# Antibody Fv mutations at an acidic site on a pyridoxamine 5'-phosphate oxidase domain protein

The site mixed acidic side chains, which are costly to remove from water, with alanines and prolines that offered only small nonpolar surfaces to bury. It spanned a helix and neighboring loops of a pyridoxamine 5'-phosphate oxidase N-terminal domain-containing protein from Actinomycetes. All structures and effects reported here were computed, not measured.

Target sequence: MSDSESLPVAVRDRLAQEKNVWLCTVRPDGSAHVTPVWFVFLRGSWWIGTDASSVKVRNIEKFSRVSLALEDGRLPVVAEGEAVLHRGLFPEEITDAFAAKYGWDVSAPYTPDGDRVLLEVPVRRWLLAGTAQ

Starting Fv: VH: DVQLQESGPSLVKPSQTLSLTCSVTGDSIYFRARSWIRKFPGNRLEYMGYVYDVEYPYYNPSLKSRISITRDTSKNQYYLDLNSVTTEDTATYYCANRRLDYWGQGTLVTVSA VL: DIVLTQSPATLSVTPGNSVSLSCRASQSIGYRNHWYQQKSHESPRLLIKYMQRDESGIPSRFRGRGRGTRFRLSINSVETEDFGMYFCQQKIHPPLTFGGGTKLEIK

The two are predicted to dock like this:
């Protein structure tokens, strides 16, 4: 079941339209790793395609809790959840959403030896209150 | 199993609008991009475009002034309209998913006076 | 538009022999080349997605190779059901384009 039905329209619109989200993962030594990524939000989850050898994938393999934040801190949209790594063929629904939003095949490896993984973050907790001060 | 079935007239006169329907069974077209492709006599294939959402059609620039691809999610169908056809639009028309890994059977449309 | 040039236009082969079909792109498409098969009275069928070879149900005798502007589809030990048209395709630069096809026929 998707929590998106309970989200304010303004938040749903930002999730559909905004290009970047900051993804925070935890390194094995406990330090934070924060990178901007492209995403689609569907059925209560954030979906992100990334290289299987990336730092964020290695971090998630050790510790799956992540945070995501959209760029505008005056209207915060922050989500917390546990990332799920999907290896193998990307679902058609996800690749179609990325094609529509970015004009890009999220499943295509950047290098000949590269492998793509699909990161799903089902939202456990929304943090929508608090303007940056 | 997903199945795609094209339907519409097999004969269209020049200057008219070619209108085809793709009926989809075994999958919802919600959250899906669906494509139209045509194959001319002589085996040349042309990707025509897709639709994902009311606001996200993509059209091949060679067709952009004549093509419209739309959908009706309640009927699980999507549609091709090609305006102002000529005999050069005679082709077999296929619907497919955006990734082009499953296709309908195709329907031959002849444009002839 | 990226033009894909396939050669030869027709390839005659005795079943049991191996063949290689060529596809050349007018500009680099990396390794994102795809191959489709179309038999008489059938719809095109995806055979090869270069970086995700061997789609479910595709015989292992089909192999895609290449990068940049030069690509090949190899068919080891051609079987009688393999005769038909073969099209290469690119999806990296809109619009999507196909090659003109190679007809594989019995010798």

Numbering is sequential along each chain; binder residues are marked VH or VL, and unmarked residues belong to the target. In the starting model, the first baseline, VH faced the helix. VH Arg32 and VH Arg34 formed salt bridges with Glu92, and VH Arg98 paired with Asp96. VL Tyr31 lay along the loop from Pro109 to Pro112.

Design 1. VH Y52E with VH R99K was strongly disfavored by the calculation. In the baseline, VH Tyr52 covered Asp96, Ala97 and Ala100, while VH Arg99 hydrogen-bonded to Thr95 and the Phe90 backbone. The mutant could not be placed reliably. Glutamate may have been repelled by Asp96, and lysine may have lacked arginine's hydrogen-bonding geometry.

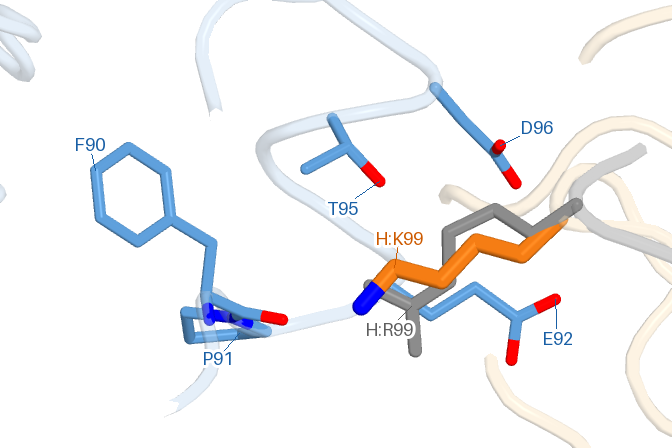
VH R99K is overlaid on the baseline pose near Phe90, Glu92 and Thr95, with the old side chain gray, the new one orange and target residues blue. Each close-up shows one of several predicted models, with close polar atoms joined by dashes; a bond that most other predictions lack is treated as absent in the text.

Design 2. VH F31Y, in CDR-H1, left predicted affinity essentially unchanged and was not kept. Both rings rested against Leu42, Arg43 and Glu93, and the added hydroxyl found no hydrogen-bond partner on the target.

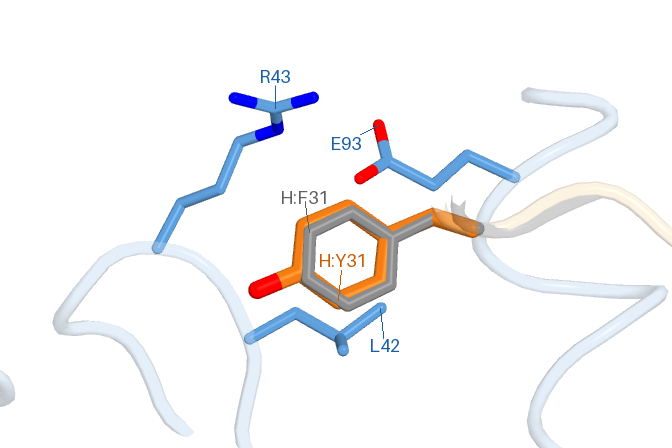
VH F31Y is shown with Leu42, Arg43 and Glu93.

Design 3. Combining VH A33V, VH R98W, VH R99E and VL Y31L was predicted to destabilize the complex greatly. The CDR-H3 arginines had bonded to Phe90, Thr95 and Asp96, VH Ala33 had contacted Asp96, and VL Tyr31 had hydrogen-bonded to the Pro109 and Tyr110 backbone. No dependable pose emerged. Trading positive charge for negative beside an acidic helix was a plausible cause, though it was not isolated.

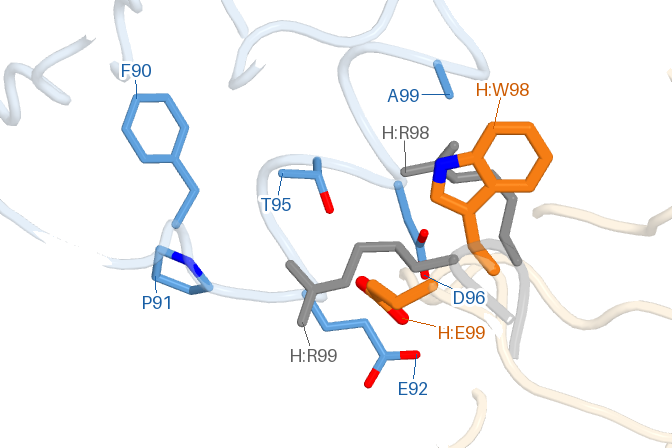
VH R98W and VH R99E are overlaid on the baseline pose beside Glu92, Thr95 and Asp96.

Design 4. Predicted affinity increased with VH R32K alone, which became the baseline. The arginine had contacted Glu92 and Glu93 and formed a salt bridge with the former. Lysine kept the charge but touched only Glu93 in this model, and VH Phe31 lost contact with Arg43. These losses did not explain the gain.

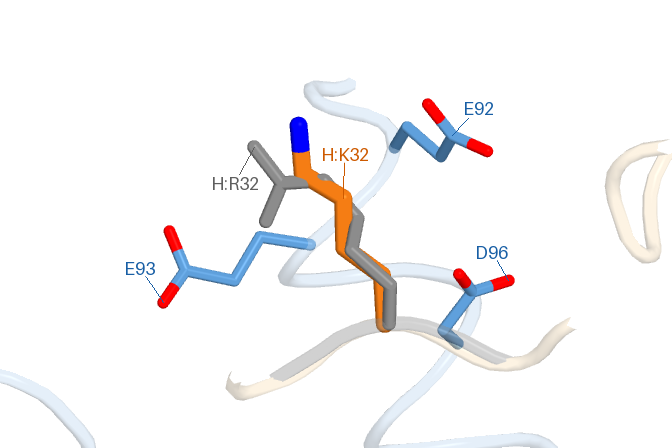
VH R32K is shown with Glu92, Glu93 and Asp96.

Design 5. VH F31Y with VL R32L was computed to be neutral, and the baseline stood. The VH ring stayed on Leu42 but left Glu93. VL Arg32 had only grazed Ala108, Pro109 and Tyr110, and leucine grazed the first two, so little of the interface changed.

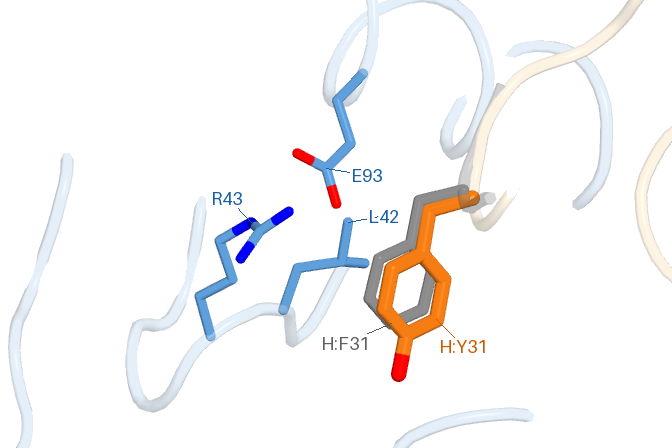
VH F31Y appears beside Leu42, Arg43 and Glu93.

Design 6. With VH Y50V, VH Y52N and VL Y50W, the Fv was far less likely to bind, by the model. VH Tyr50 had skirted Ala99 and Ala100, next to the patch covered by VH Tyr52. VL Tyr50 had contacted Ala108 and hydrogen-bonded to Asp105. The new pose was uncertain, but the smaller CDR-H2 side chains probably covered less of the helix, and tryptophan lacked the hydroxyl suited to Asp105.

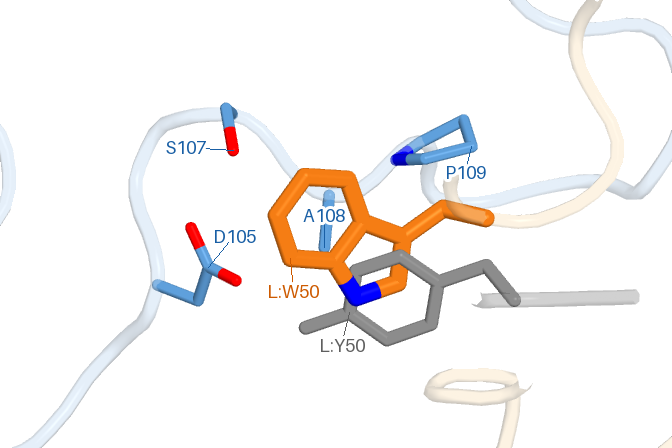
VL Y50W is shown with Asp105, Ser107, Ala108 and Pro109.

Design 7. The calculation favored VH F31Y, VH A33I and VH Y56N together, and all were carried forward. VH Ile33 kept alanine's backbone hydrogen bond to Asp96 and extended its packing to Ala99 and Ala100, while VH Asn56 gave up tyrosine's contact with Ala100. VH Tyr31 reached Arg43, and VH Arg98 gained packing and hydrogen bonding with Thr95. A larger aliphatic group over the alanines was a reasonable explanation, although its share could not be separated.

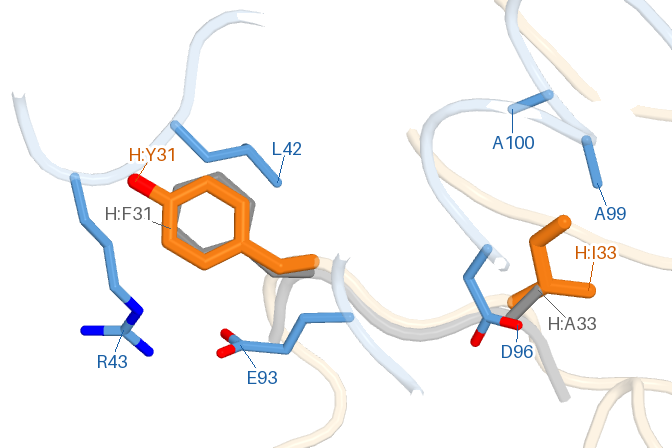
VH F31Y and VH A33I are shown with Leu42, Arg43, Asp96, Ala99 and Ala100.

Design 8. VH Y50L, VH Y52E and VL Y31W sharply decreased predicted affinity. The VH tyrosines had lain at or near the helix around Ala100, and VL Tyr31 against Thr111 and Pro112. No trustworthy arrangement was found for the mutant. As in design 1, a carboxylate replaced a ring next to Asp96, suggesting both repulsion and lost packing.

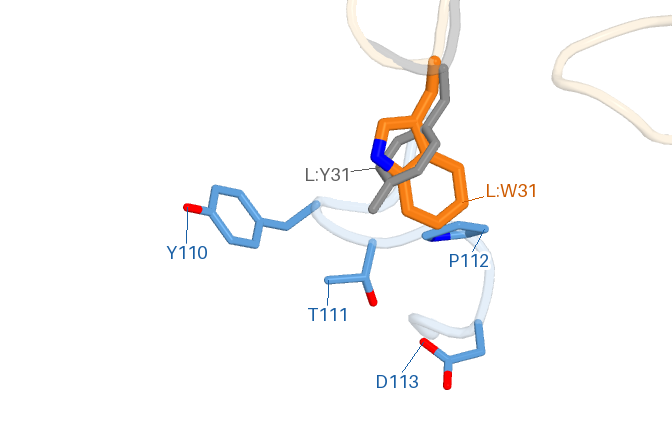
VL Y31W is overlaid on the baseline pose near Tyr110, Thr111, Pro112 and Asp113.

Design 9. The set VH P57F, VH R98N, VH R99S and VL Y31L was computed to be unfavorable. VH Asn98 made only a hydrogen bond to Asp96 where arginine had made a salt bridge, and VH Ser99 lost the contacts with Phe90, Glu92 and Thr95. VL Leu31 kept Pro112 but not Thr111, and VH position 57 remained off the interface. The shorter CDR-H3 side chains probably lacked the necessary reach.

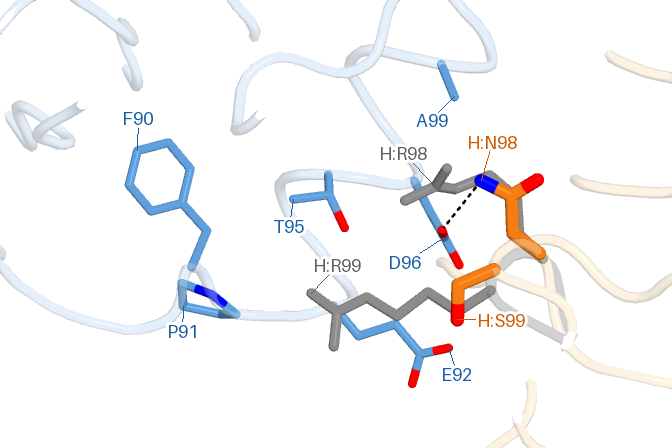
VH R98N and VH R99S are shown with Phe90, Glu92, Thr95 and Asp96.

Design 10. VH R98H with VL N33L was predicted to stabilize the complex and became the baseline. Histidine retained contact with Ala99 but gave up the Asp96 salt bridge and the Thr95 hydrogen bond, so those bonds appeared dispensable. Neither residue at VL position 33 engaged the target, although VL Tyr50 gained packing against Asp105. The benefit may have been indirect, since the mutated residues' contacts did not account for it.

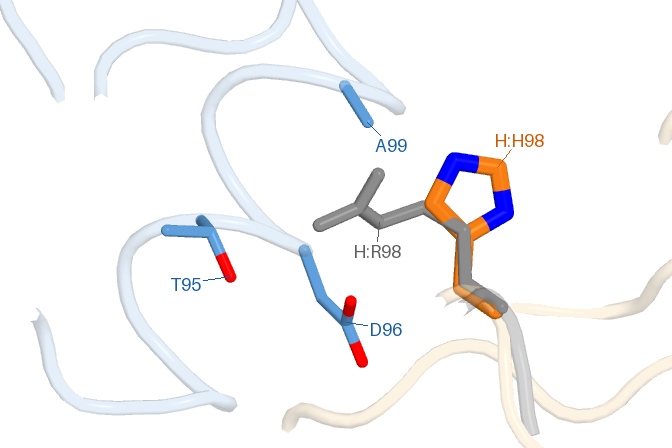
VH R98H is shown with Thr95, Asp96 and Ala99.

Design 11. VH L100M, VL Y31L, VL R32L and VL D54L made the Fv more likely to bind, by the model, and all were retained. VL Leu31 lost tyrosine's hydrogen bond to the Pro109 backbone but still covered Thr111 and Pro112. VL Leu32 settled on Ala108, which arginine had only brushed; the other mutated positions made no lasting contact. VL Tyr50 gained a Ser107 hydrogen bond and Pro109 packing, and VL Met51 reached Pro112. A closer fit to the loop may have outweighed the contacts lost by VH Tyr31 with Arg43 and VH His98 with Ala99.

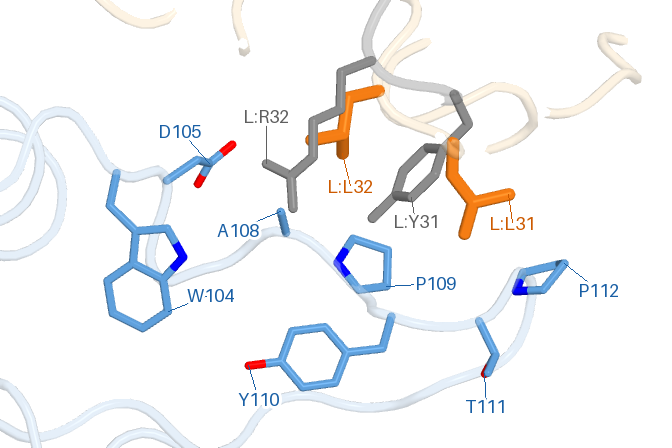
VL Y31L and VL R32L are shown with Ala108, Pro109, Thr111 and Pro112.

Design 12. VH Y30T with VH E55V was neither favored nor disfavored by the calculation and was not adopted. The original residues had no consistent target contact, and their replacements only skimmed Glu93 and Ala100, respectively, as expected for peripheral positions.

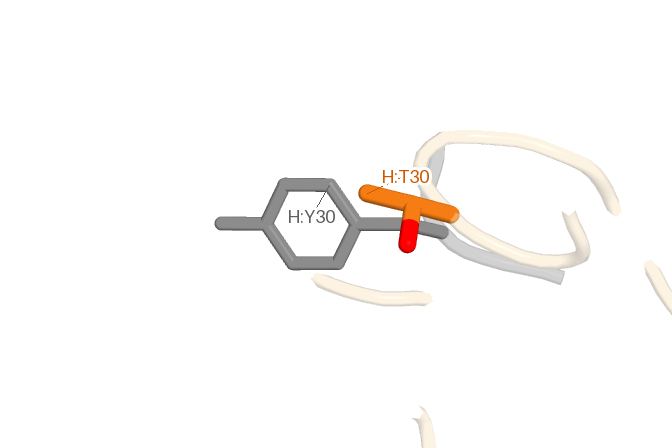
VH Y30T is shown with no target residue close enough to draw.

Design 13. Predicted affinity decreased with VH Y31M and VL R53F. Methionine contacted Glu93 instead of Leu42. In CDR-L2, phenylalanine stayed on Pro109 but could not reproduce arginine's hydrogen bonds to the Pro112 and Gly114 backbone. VL Met51 and VL Gln52 also lost their packing against Pro112, and VH Lys32 its packing against Glu92, so either mutation could have contributed.

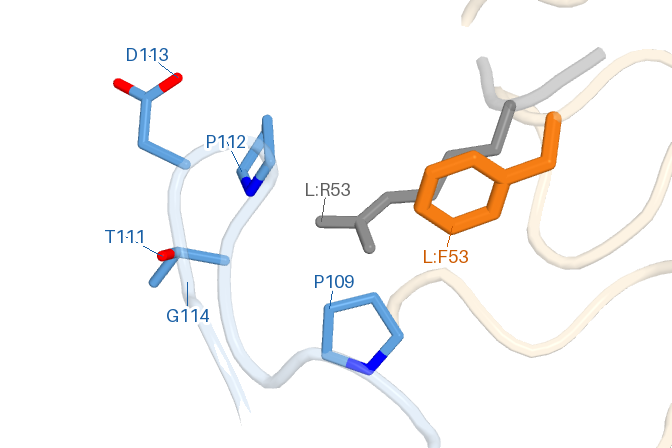
VL R53F is shown with Pro109, Pro112, Asp113 and Gly114.

Design 14. VL L96F, in CDR-L3, made no appreciable difference to predicted affinity, and the baseline was kept. Neither leucine nor phenylalanine maintained contact with the target.

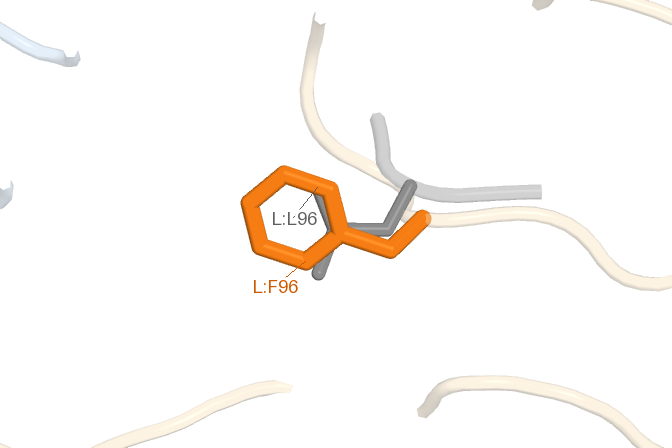
VL L96F appears without any target residue in drawing range.

Design 15. VH R99T with VL L32D was predicted to destabilize the complex. Threonine lost arginine's hydrogen bond to the Phe90 backbone and its contact with Glu92. Aspartate lost leucine's contact with Ala108, and VL Tyr50 no longer bonded to Ser107. Insufficient reach in VH and a charge facing nonpolar surface in VL were both plausible causes.

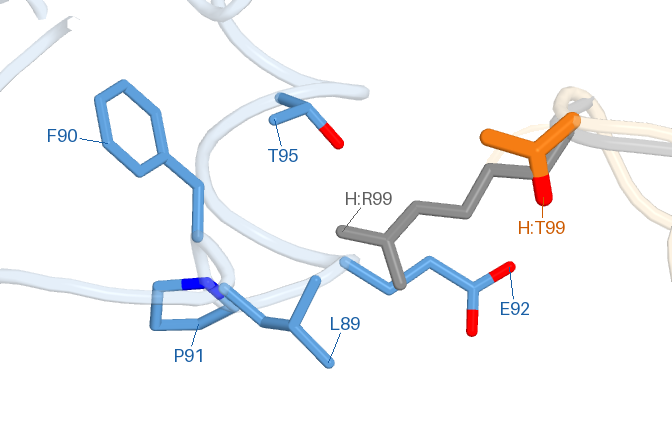
VH R99T is shown with Phe90, Pro91, Glu92 and Thr95.

Design 11 was the best overall, and the calculation strongly favored it over the start. It carried F31Y, R32K, A33I, Y56N, R98H and L100M in VH, and Y31L, R32L, N33L and D54L in VL.

Final Fv: VH: DVQLQESGPSLVKPSQTLSLTCSVTGDSIYYKIRSWIRKFPGNRLEYMGYVYDVENPYYNPSLKSRISITRDTSKNQYYLDLNSVTTEDTATYYCANHRMDYWGQGTLVTVSA VL: DIVLTQSPATLSVTPGNSVSLSCRASQSIGLLLHWYQQKSHESPRLLIKYMQRLESGIPSRFRGRGRGTRFRLSINSVETEDFGMYFCQQKIHPPLTFGGGTKLEIK

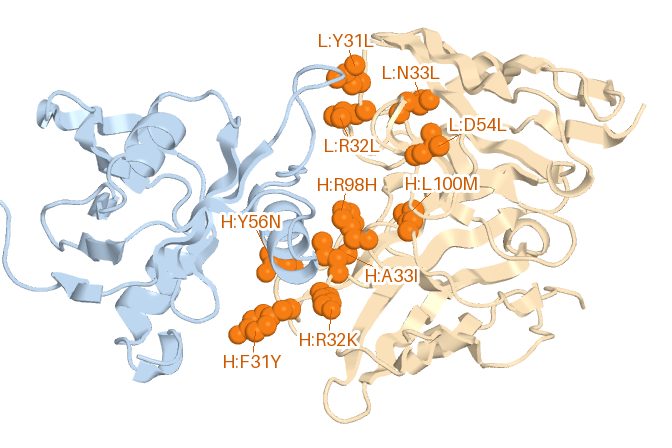
The final complex is shown with the target pale blue, the binder pale orange and side chains that differ from the start as orange spheres.

At the helix, the predictions favored cationic and hydrogen-bonding groups around Glu92, with nonpolar bulk over the alanines. In the confidently modelled final interface, VH Lys32 did form a salt bridge with Glu92, VH Asn97 hydrogen-bonded to the same residue, and VH Arg99 reached the Phe90 backbone. VH Ile33 and VH Tyr52 covered the surface from Asp96 to Ala100, and either phenylalanine or tyrosine at VH position 31 suited Leu42.

At the loop, they favored aliphatic side chains at VL positions 31, 32 and 51, against Ala108, Thr111 and Pro112. Polar partners completed the fit: VL Tyr50 for Asp105 and Ser107, and VL Gln52 and VL Arg53 for the stretch from Pro112 to Gly114.

Every design that replaced VH Tyr52, VH Arg99, VL Arg53 or Tyr50 of either binder chain was disfavored, although always alongside other mutations. The predictions therefore favored keeping these residues and avoiding new carboxylates facing this acidic site.